Scientist: The target is osmotically inducible protein OsmC, from Synechococcales: MSPQRTFQFRLRSSHAAPDRATEGLVVEFLTDSGQWEPQQLSLTMPGFRIYLIALLLCQHVYLVANAREKAIPLQQVEADFVVTTSSDWIIDSVDGDFRIRLDANASAQERNLADADAIAYMQERMKLCPISRNLPESVRKRIDLTALS

The starting minibinder is: GEDLDLFSEEELEELAGSDNFPLAFAALYLMAANGGSPERIRRVISYFPDDDADFFYDMLRDAFGFERES

Computed backbone of the complex, before any changes:
Amino acid sequence: MSPQRTFQFRLRSSHAAPDRATEGLVVEFLTDSGQWEPQQLSLTMPGFRIYLIALLLCQHVYLVANAREKAIPLQQVEADFVVTTSSDWIIDSVDGDFRIRLDANASAQERNLADADAIAYMQERMKLCPISRNLPESVRKRIDLTALS
Amino acid sequence: GEDLDLFSEEELEELAGSDNFPLAFAALYLMAANGGSPERIRRVISYFPDDDADFFYDMLRDAFGFERES
Repeated sequence: MSPQRTFQFRLRSSHAAPDRATEGLVVEFLTDSGQWEPQQLSLTMPGFRIYLIALLLCQHVYLVANAREKAIPLQQVEADFVVTTSSDWIIDSVDGDFRIRLDANASAQERNLADADAIAYMQERMKLCPISRNLPESVRKRIDLTALS
Repeated sequence: GEDLDLFSEEELEELAGSDNFPLAFAALYLMAANGGSPERIRRVISYFPDDDADFFYDMLRDAFGFERES
């Protein structure tokens, strides 16, 4: 049985009033040496890594877009993103753990827009991003979205 | 360092000649996220067919408030 390969990314983004557009975004990759390395795309980067970064960003855009549509006072997104493959580079699983923080200066009414139903809706919408929806059905996909206090 | 642009002009031309949607999407997303020149972002998008361009602009608007035309 060939050993499994694991690819680990993390993401941070910030968002500001009034339109909650993404202001800053950093994607990091965990290298073989155990160092988290900020990622800058280039044509010399391994194509599979580019694909995985695009998958992560595709899920991120669906999170942000749906939060803005619901007028959720988004301030920060953090994510841990883990992909496993067979030794032949066949994707077995994609696991995303997304966490959002709301603007502490927003009213209680605005902050309450991020209720359990909204979070569940956004979580399901993130699975429908174009790159995610084109993963083979054999791939186990998990997206967990939580709102932090 | 000066890491304001993700790609050289030569790389942008190669990108436009490919069907590599994930690379194009990731490049445009990170350029917008890192304050890349609006003119350069629009130029990269202009290299793609209208349907792809519409999709890219919709996503950049939704994520960053990026306007299709200045």

Colleague: All structures and binding changes here come from computation, not from laboratory measurement.

Scientist: Binder Ala26 rests on target Ala54, while binder Tyr29 packs against target Leu25, Leu57, His60 and Val61 and hydrogen-bonds to that histidine. Will p.Ala26His with p.Tyr29Lys bind worse?

Colleague: Yes, it is predicted to, and no reliable pose emerges. Histidine may crowd a tight spot, while lysine brings charge to a largely hydrophobic patch.

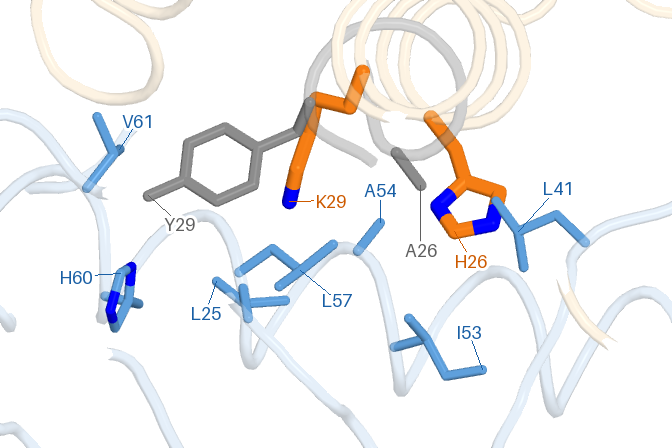
Binder p.Ala26His and p.Tyr29Lys overlaid on the parent pose near target Ala54, Leu57 and His60, with old side chains gray, new ones orange and target residues blue. Each close-up shows one of several predicted models, with close polar atoms joined by dashes; only those that persist from model to model count as bonds in the text.

Scientist: Binder Glu11 touches target Leu43. Is p.Glu11Val with p.Ala26Phe, opposite target Ala54, stronger or weaker than the parent sequence?

Colleague: Weaker in the prediction, with no dependable placement. The ring may be too large for the alanine's space, though valine could contribute.

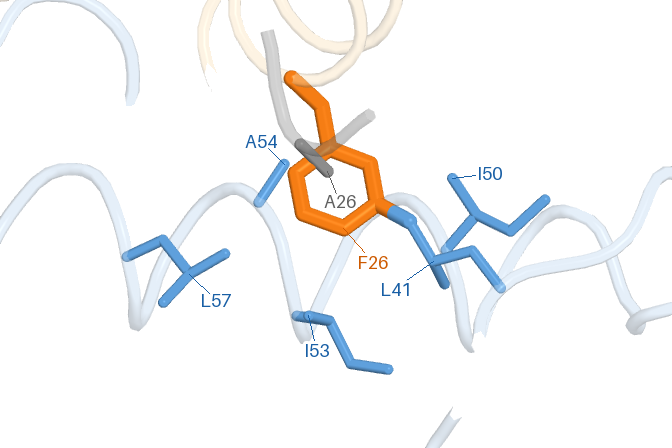
Binder p.Ala26Phe near target Ile50, Ala54 and Leu57.

Scientist: Binder Arg61's backbone hydrogen-bonds to target Arg68. Any penalty from p.Arg61Thr with p.Ala26Leu, again facing target Ala54?

Colleague: Yes, a predicted penalty, and the pose is uncertain. Every enlargement of binder Ala26 has lost, suggesting little room there, although none comes alone.

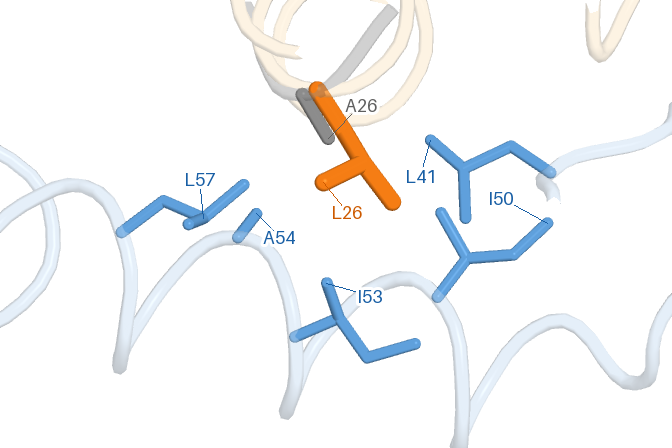
Binder p.Ala26Leu overlaid on the parent pose near target Ile50, Ala54 and Leu57.

Scientist: Binder Phe25 contacts target Leu57 and Cys58, binder Ala33 meets target Leu25, and binder Ala63 and Phe64 hold target Thr22 through backbone hydrogen bonds and packing, respectively. What do p.Phe25Leu, p.Ala33Ile, p.Ala63Phe and p.Phe64Met do to the complex?

Colleague: They are predicted to weaken it, leaving no trustworthy pose. Removing two rings and enlarging two alanines could spoil the fit in several places.

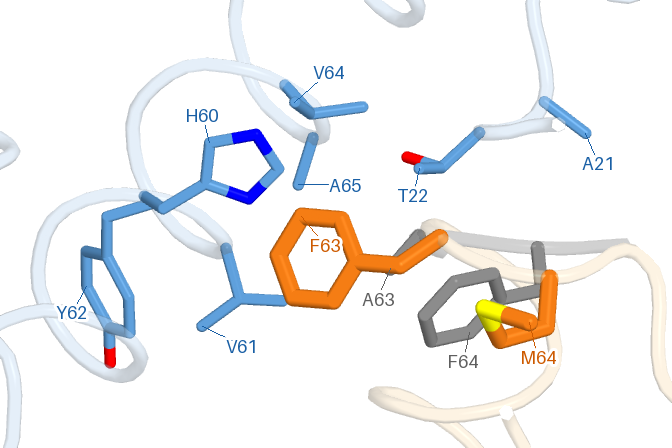
Binder p.Ala63Phe and p.Phe64Met overlaid on the parent pose near target Thr22 and Val61.

Scientist: Binder Phe64 leans on target Thr22, and binder Gly65 grazes target Ala21 and Arg68. Will p.Phe64Ile with p.Gly65Val bind worse?

Colleague: Yes, worse as modelled, without a settled pose. Two beta-branched residues may restrict the backbone where the binder's fourth helix ends.

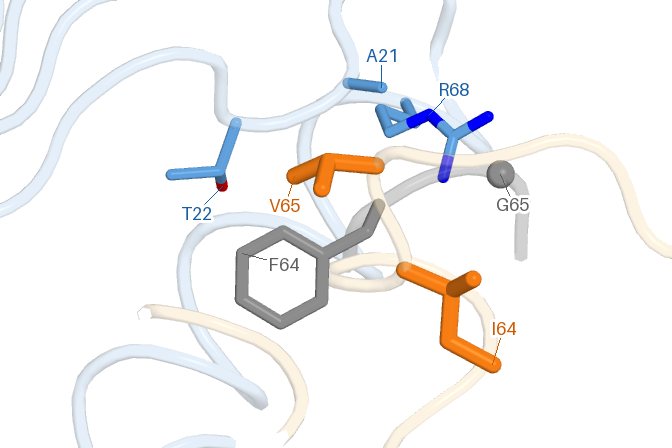
Binder p.Phe64Ile and p.Gly65Val overlaid on the parent pose near target Ala21, Thr22 and Arg68.

Scientist: Binder Glu11, Leu23 and Phe55 contact target Leu43, Ile50 and Pro130, respectively, and binder Asn34 skims target Leu25. Is the variant with p.Glu11Asp, p.Leu23Lys, p.Asn34Gln and p.Phe55Trp stronger or weaker?

Colleague: Much stronger by prediction, so it becomes the parent sequence. The aspartate keeps target Leu43, the lysine touches Gly47 and Ile50, the glutamine brushes Gln39 and Gln40, and the tryptophan spans Cys58 and Pro130. Binder Met59 also gains target Tyr62. The broader ring and longer lysine plausibly cover more surface, but no mutation can take sole credit.

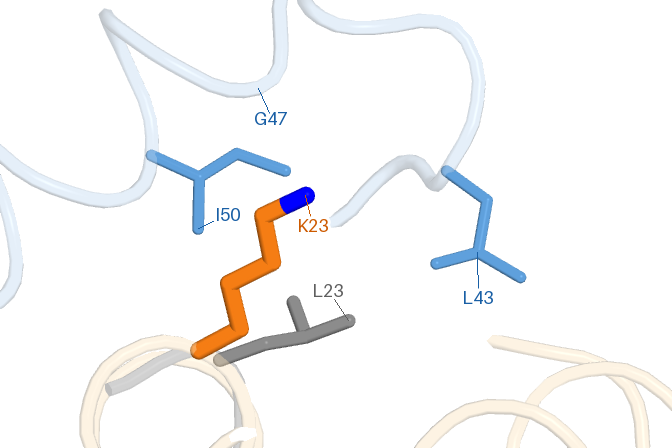
Binder p.Leu23Lys near target Leu43, Gly47 and Ile50.

Scientist: Binder Pro22 sits against target Tyr51 and Ile131. Binder Asp62 touches target Ala65, and its backbone hydrogen-bonds to target Arg68. Any penalty from p.Pro22Leu with p.Asp62Trp?

Colleague: Yes, a large predicted one. Both positions keep their partners and tryptophan adds target Tyr62, so the contacts hardly explain it. Perhaps proline shapes the second helix, or the acidic side chain suits the nearby arginine.

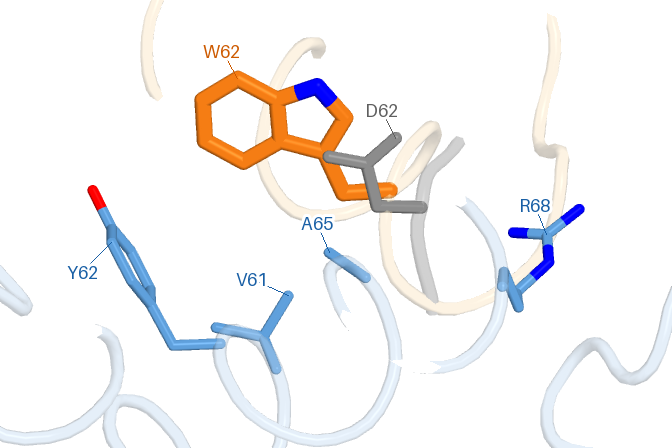
Binder p.Asp62Trp near target Tyr62, Ala65 and Arg68.

Scientist: Binder Phe25 lies on target Leu57 and Cys58, and binder Leu30 on target Leu41 and Leu57. How do p.Phe25His and p.Leu30Met affect the complex?

Colleague: They weaken it greatly in the model, and the placement is unreliable. A polar histidine probably suits this hydrophobic surface poorly, though methionine's share is unresolved.

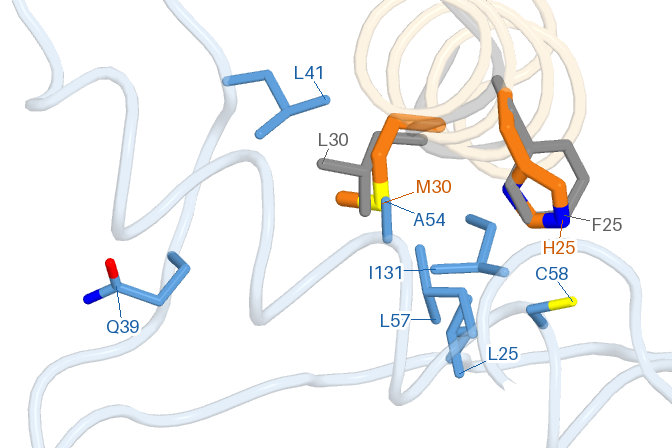
Binder p.Phe25His and p.Leu30Met near target Leu41, Leu57 and Cys58.

Scientist: Binder Phe7 contacts target Leu41 and Leu43, binder Ala33 target Leu25, and binder Met59 target Val61 and Tyr62. Binder Ala63's backbone hydrogen-bonds to target Thr22. Will p.Phe7Gln, p.Ala33Val, p.Met59Gln and p.Ala63Ser bind worse together?

Colleague: Yes, far worse by prediction, with no credible pose. The glutamines may forfeit hydrophobic packing, and valine may crowd target Leu25.

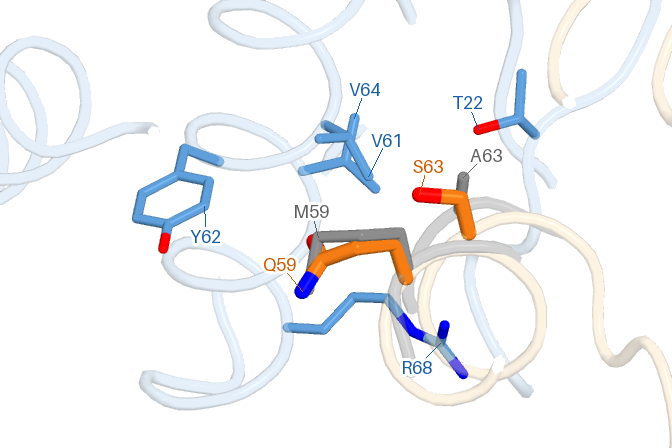
Binder p.Met59Gln and p.Ala63Ser near target Thr22, Val61 and Tyr62.

Scientist: Binder Asp5 has no lasting target contact, while binder Ala33 meets target Leu25. Is p.Asp5Phe with p.Ala33Glu stronger or weaker?

Colleague: Much weaker, the model suggests, and it finds no firm pose. Glutamate would push both bulk and charge toward that leucine, a plausible cause.

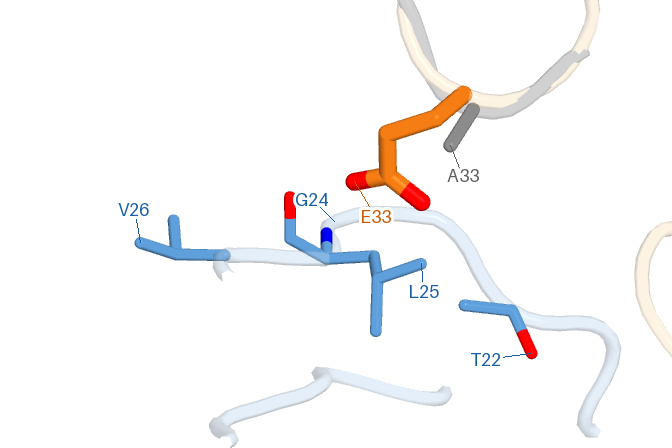
Binder p.Ala33Glu overlaid on the parent pose near target Gly24 and Leu25.

Scientist: Binder Pro22 touches target Tyr51 and Ile131, and binder Lys23 target Gly47 and Ile50. Binder Met31 lacks a regular partner, and binder Ala63 hydrogen-bonds to target Thr22. Any penalty from p.Pro22Leu, p.Lys23Ala, p.Met31Gln and p.Ala63Gln?

Colleague: Yes, a heavy one is predicted, with the pose in doubt. Proline is lost again, alanine lacks lysine's reach, and glutamine may be too big beside target Thr22. Any could matter.

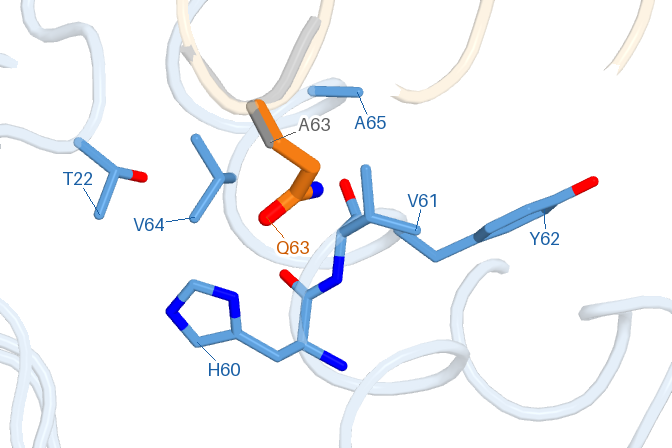
Binder p.Ala63Gln overlaid on the parent pose near target Thr22, Val61 and Val64.

Scientist: Binder Phe7 covers target Leu41 and Leu43, and binder Leu30 touches target Leu41 and Leu57. What do p.Phe7Leu and p.Leu30Ile do to the complex?

Colleague: They sharply reduce its predicted strength. The isoleucine retains both partners, but binder Leu7 only grazes target Leu41 and Ser42. One backbone hydrogen bond from binder Ala63 also shifts from target Thr22 to Arg68. Losing the ring's coverage seems a likely cost.

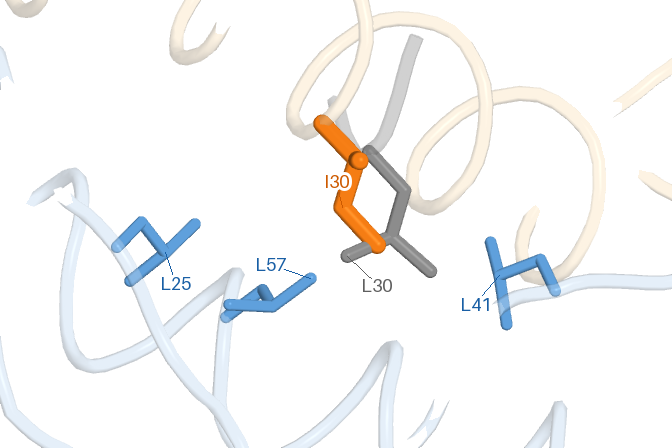
Binder p.Leu30Ile near target Leu25, Leu41 and Leu57.

Scientist: Binder Leu15 has no consistent target contact. Binder Tyr29 packs against target Leu25, Leu57 and Val61 and hydrogen-bonds to target His60. Will p.Leu15Tyr with p.Tyr29Phe bind worse?

Colleague: Yes, much worse as computed, and no convincing pose remains. Phenylalanine lacks the hydroxyl, so that hydrogen bond may be important, although the added bulk at binder position 15 could also hurt.

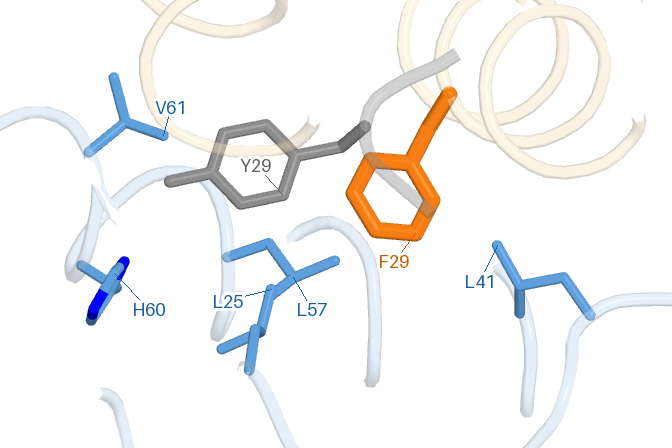
Binder p.Tyr29Phe near target Leu57, His60 and Val61.

Scientist: Binder Ala27 and Leu30 both touch target Leu41, and the latter also meets target Leu57. Is p.Ala27Ile with p.Leu30Met stronger or weaker?

Colleague: Stronger in the prediction, making this the parent sequence. The methionine keeps both partners and the isoleucine lightly touches target Leu41 and Leu43. Binder Phe7 loses target Leu41 and binder Lys23 loses target Gly47, so the contacts show no obvious gain. Flexible methionine may simply fit better. Its presence here points to p.Phe25His as the likelier problem in their earlier pairing.

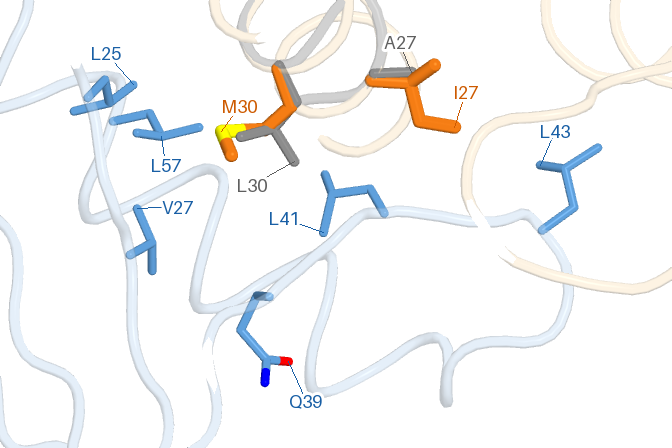
Binder p.Ala27Ile and p.Leu30Met near target Leu41, Leu43 and Leu57.

Scientist: Binder Phe7 now contacts target Ser42 and Leu43, and binder Met30 bridges target Leu41 and Leu57. Any penalty from p.Phe7Ile with p.Met30Val?

Colleague: Yes, a steep predicted penalty. The isoleucine just brushes target Leu43, and the valine loses target Leu57. Both seem too short, even though binder Lys23 and Ile27 now pack against target Leu43.

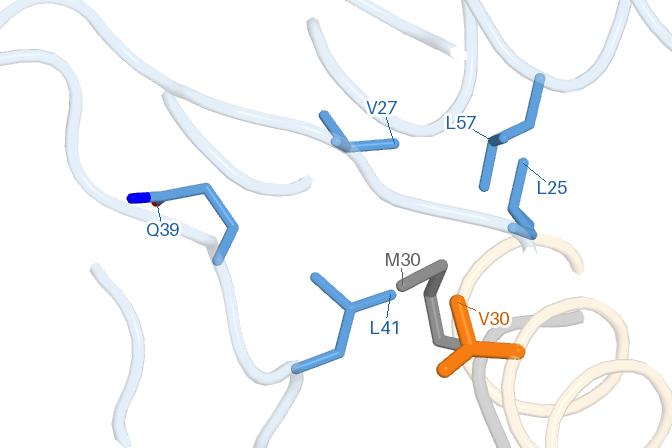
Binder p.Met30Val near target Leu41 and Leu57.

Scientist: Binder Phe25 lies across target Ala54, Leu57 and Cys58, and binder Phe64 rests on target Thr22. How do p.Phe25Leu and p.Phe64His affect the complex?

Colleague: They weaken the modelled complex greatly. The histidine stays on target Thr22 and adds a hydrogen bond to its backbone, but the leucine retains only target Cys58. That suggests this hydrophobic patch needs phenylalanine's broad face.

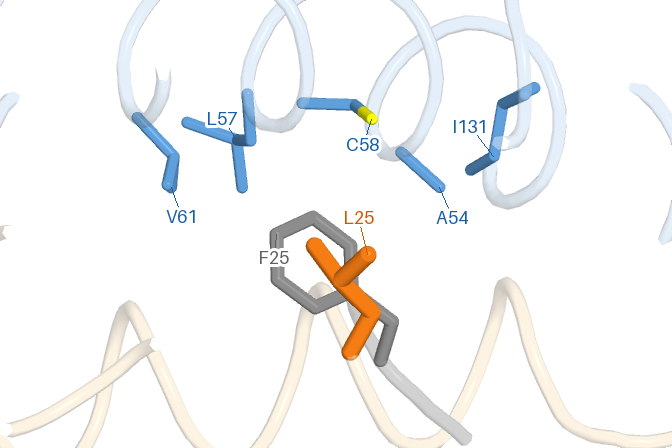
Binder p.Phe25Leu near target Ala54, Leu57 and Cys58.

Scientist: Binder Gly17 makes no sustained target contact, and binder Ala33 touches target Leu25. Will p.Gly17Glu with p.Ala33Gly bind worse?

Colleague: No, better by prediction, and it becomes the parent sequence. The glutamate has no steady partner, while the glycine skims target Gly24 and Leu25. Binder Lys23 gains a hydrogen bond to target Leu43's backbone and binder Phe25 reaches target Ile131, though binder Met30 loses target Leu41. Glycine may allow a closer approach, consistent with the losses for larger residues there, or glutamate may stabilize the first helix.

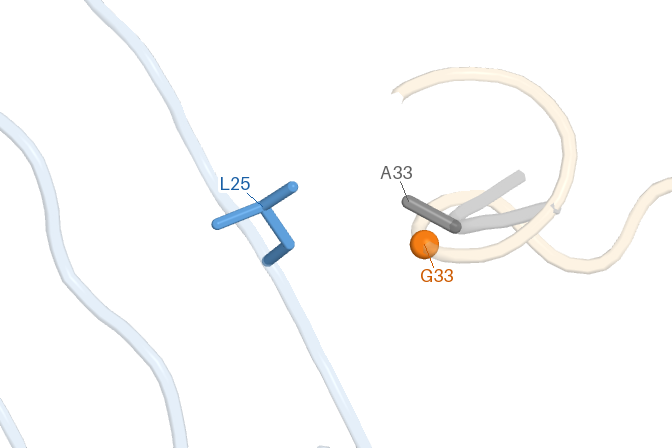
Binder p.Ala33Gly near target Leu25.

Scientist: Binder Asp3 now has no stable target contact. Binder Ala63 touches target Val61, and its backbone hydrogen-bonds to target Thr22. Is p.Asp3Tyr with p.Ala63Val stronger or weaker?

Colleague: Weaker, as predicted by the model. The tyrosine grazes target Leu41, and the valine keeps the alanine's contacts while adding target Val64. However, binder Lys23 loses its hydrogen bond, binder Met31 loses target Leu41, and binder Asp62 loses target Ala65. The extra bulk may shift the binder.

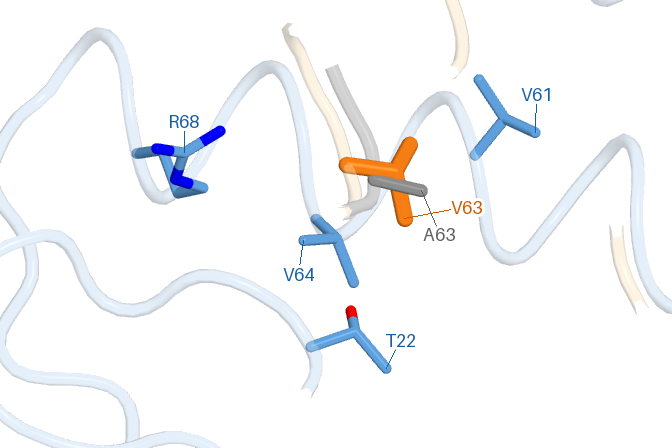
Binder p.Ala63Val near target Thr22, Val61 and Val64.

Scientist: Which design is best overall?

Colleague: The one carrying p.Glu11Asp, p.Gly17Glu, p.Leu23Lys, p.Ala27Ile, p.Leu30Met, p.Ala33Gly, p.Asn34Gln and p.Phe55Trp. It is predicted to bind far better than the start, with a confidently modelled interface: GEDLDLFSEEDLEELAESDNFPKAFAILYMMAGQGGSPERIRRVISYFPDDDADWFYDMLRDAFGFERES

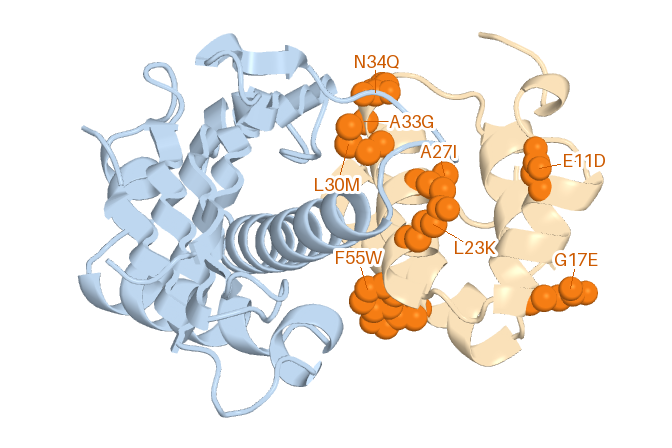
The whole final complex, with the target pale blue, the binder pale orange and side chains that differ from the start as orange spheres.

Scientist: What does this target want from a binder?

Colleague: The predictions favor a closely fitted hydrophobic face on the binder's second helix. Binder Phe25 covers target Ala54, Leu57, Cys58 and Ile131, binder Tyr29 combines ring packing with a hydrogen bond to target His60, and flexible binder Met30 reaches target Val27 and Leu57. Binder Pro22 meets target Tyr51 and Ile131.

On one flank, they favor binder Phe7 and Ile27 against target Leu41 and Leu43, with the long binder Lys23 hydrogen-bonding to target Leu43's backbone. On the other, binder Trp55 and Met59 pack against target Pro130 and Val61, while the backbone of binder residues 61 to 63 hydrogen-bonds to target Arg68 and Thr22, with binder Phe64 alongside.

Because mutations come in groups, individual preferences remain inferences. Still, the predictions favor keeping binder positions 26, 33 and 63 small, and avoiding smaller or polar replacements for binder Phe7 and Phe25, short branched residues at binder position 30, and the loss of binder Pro22 or Tyr29.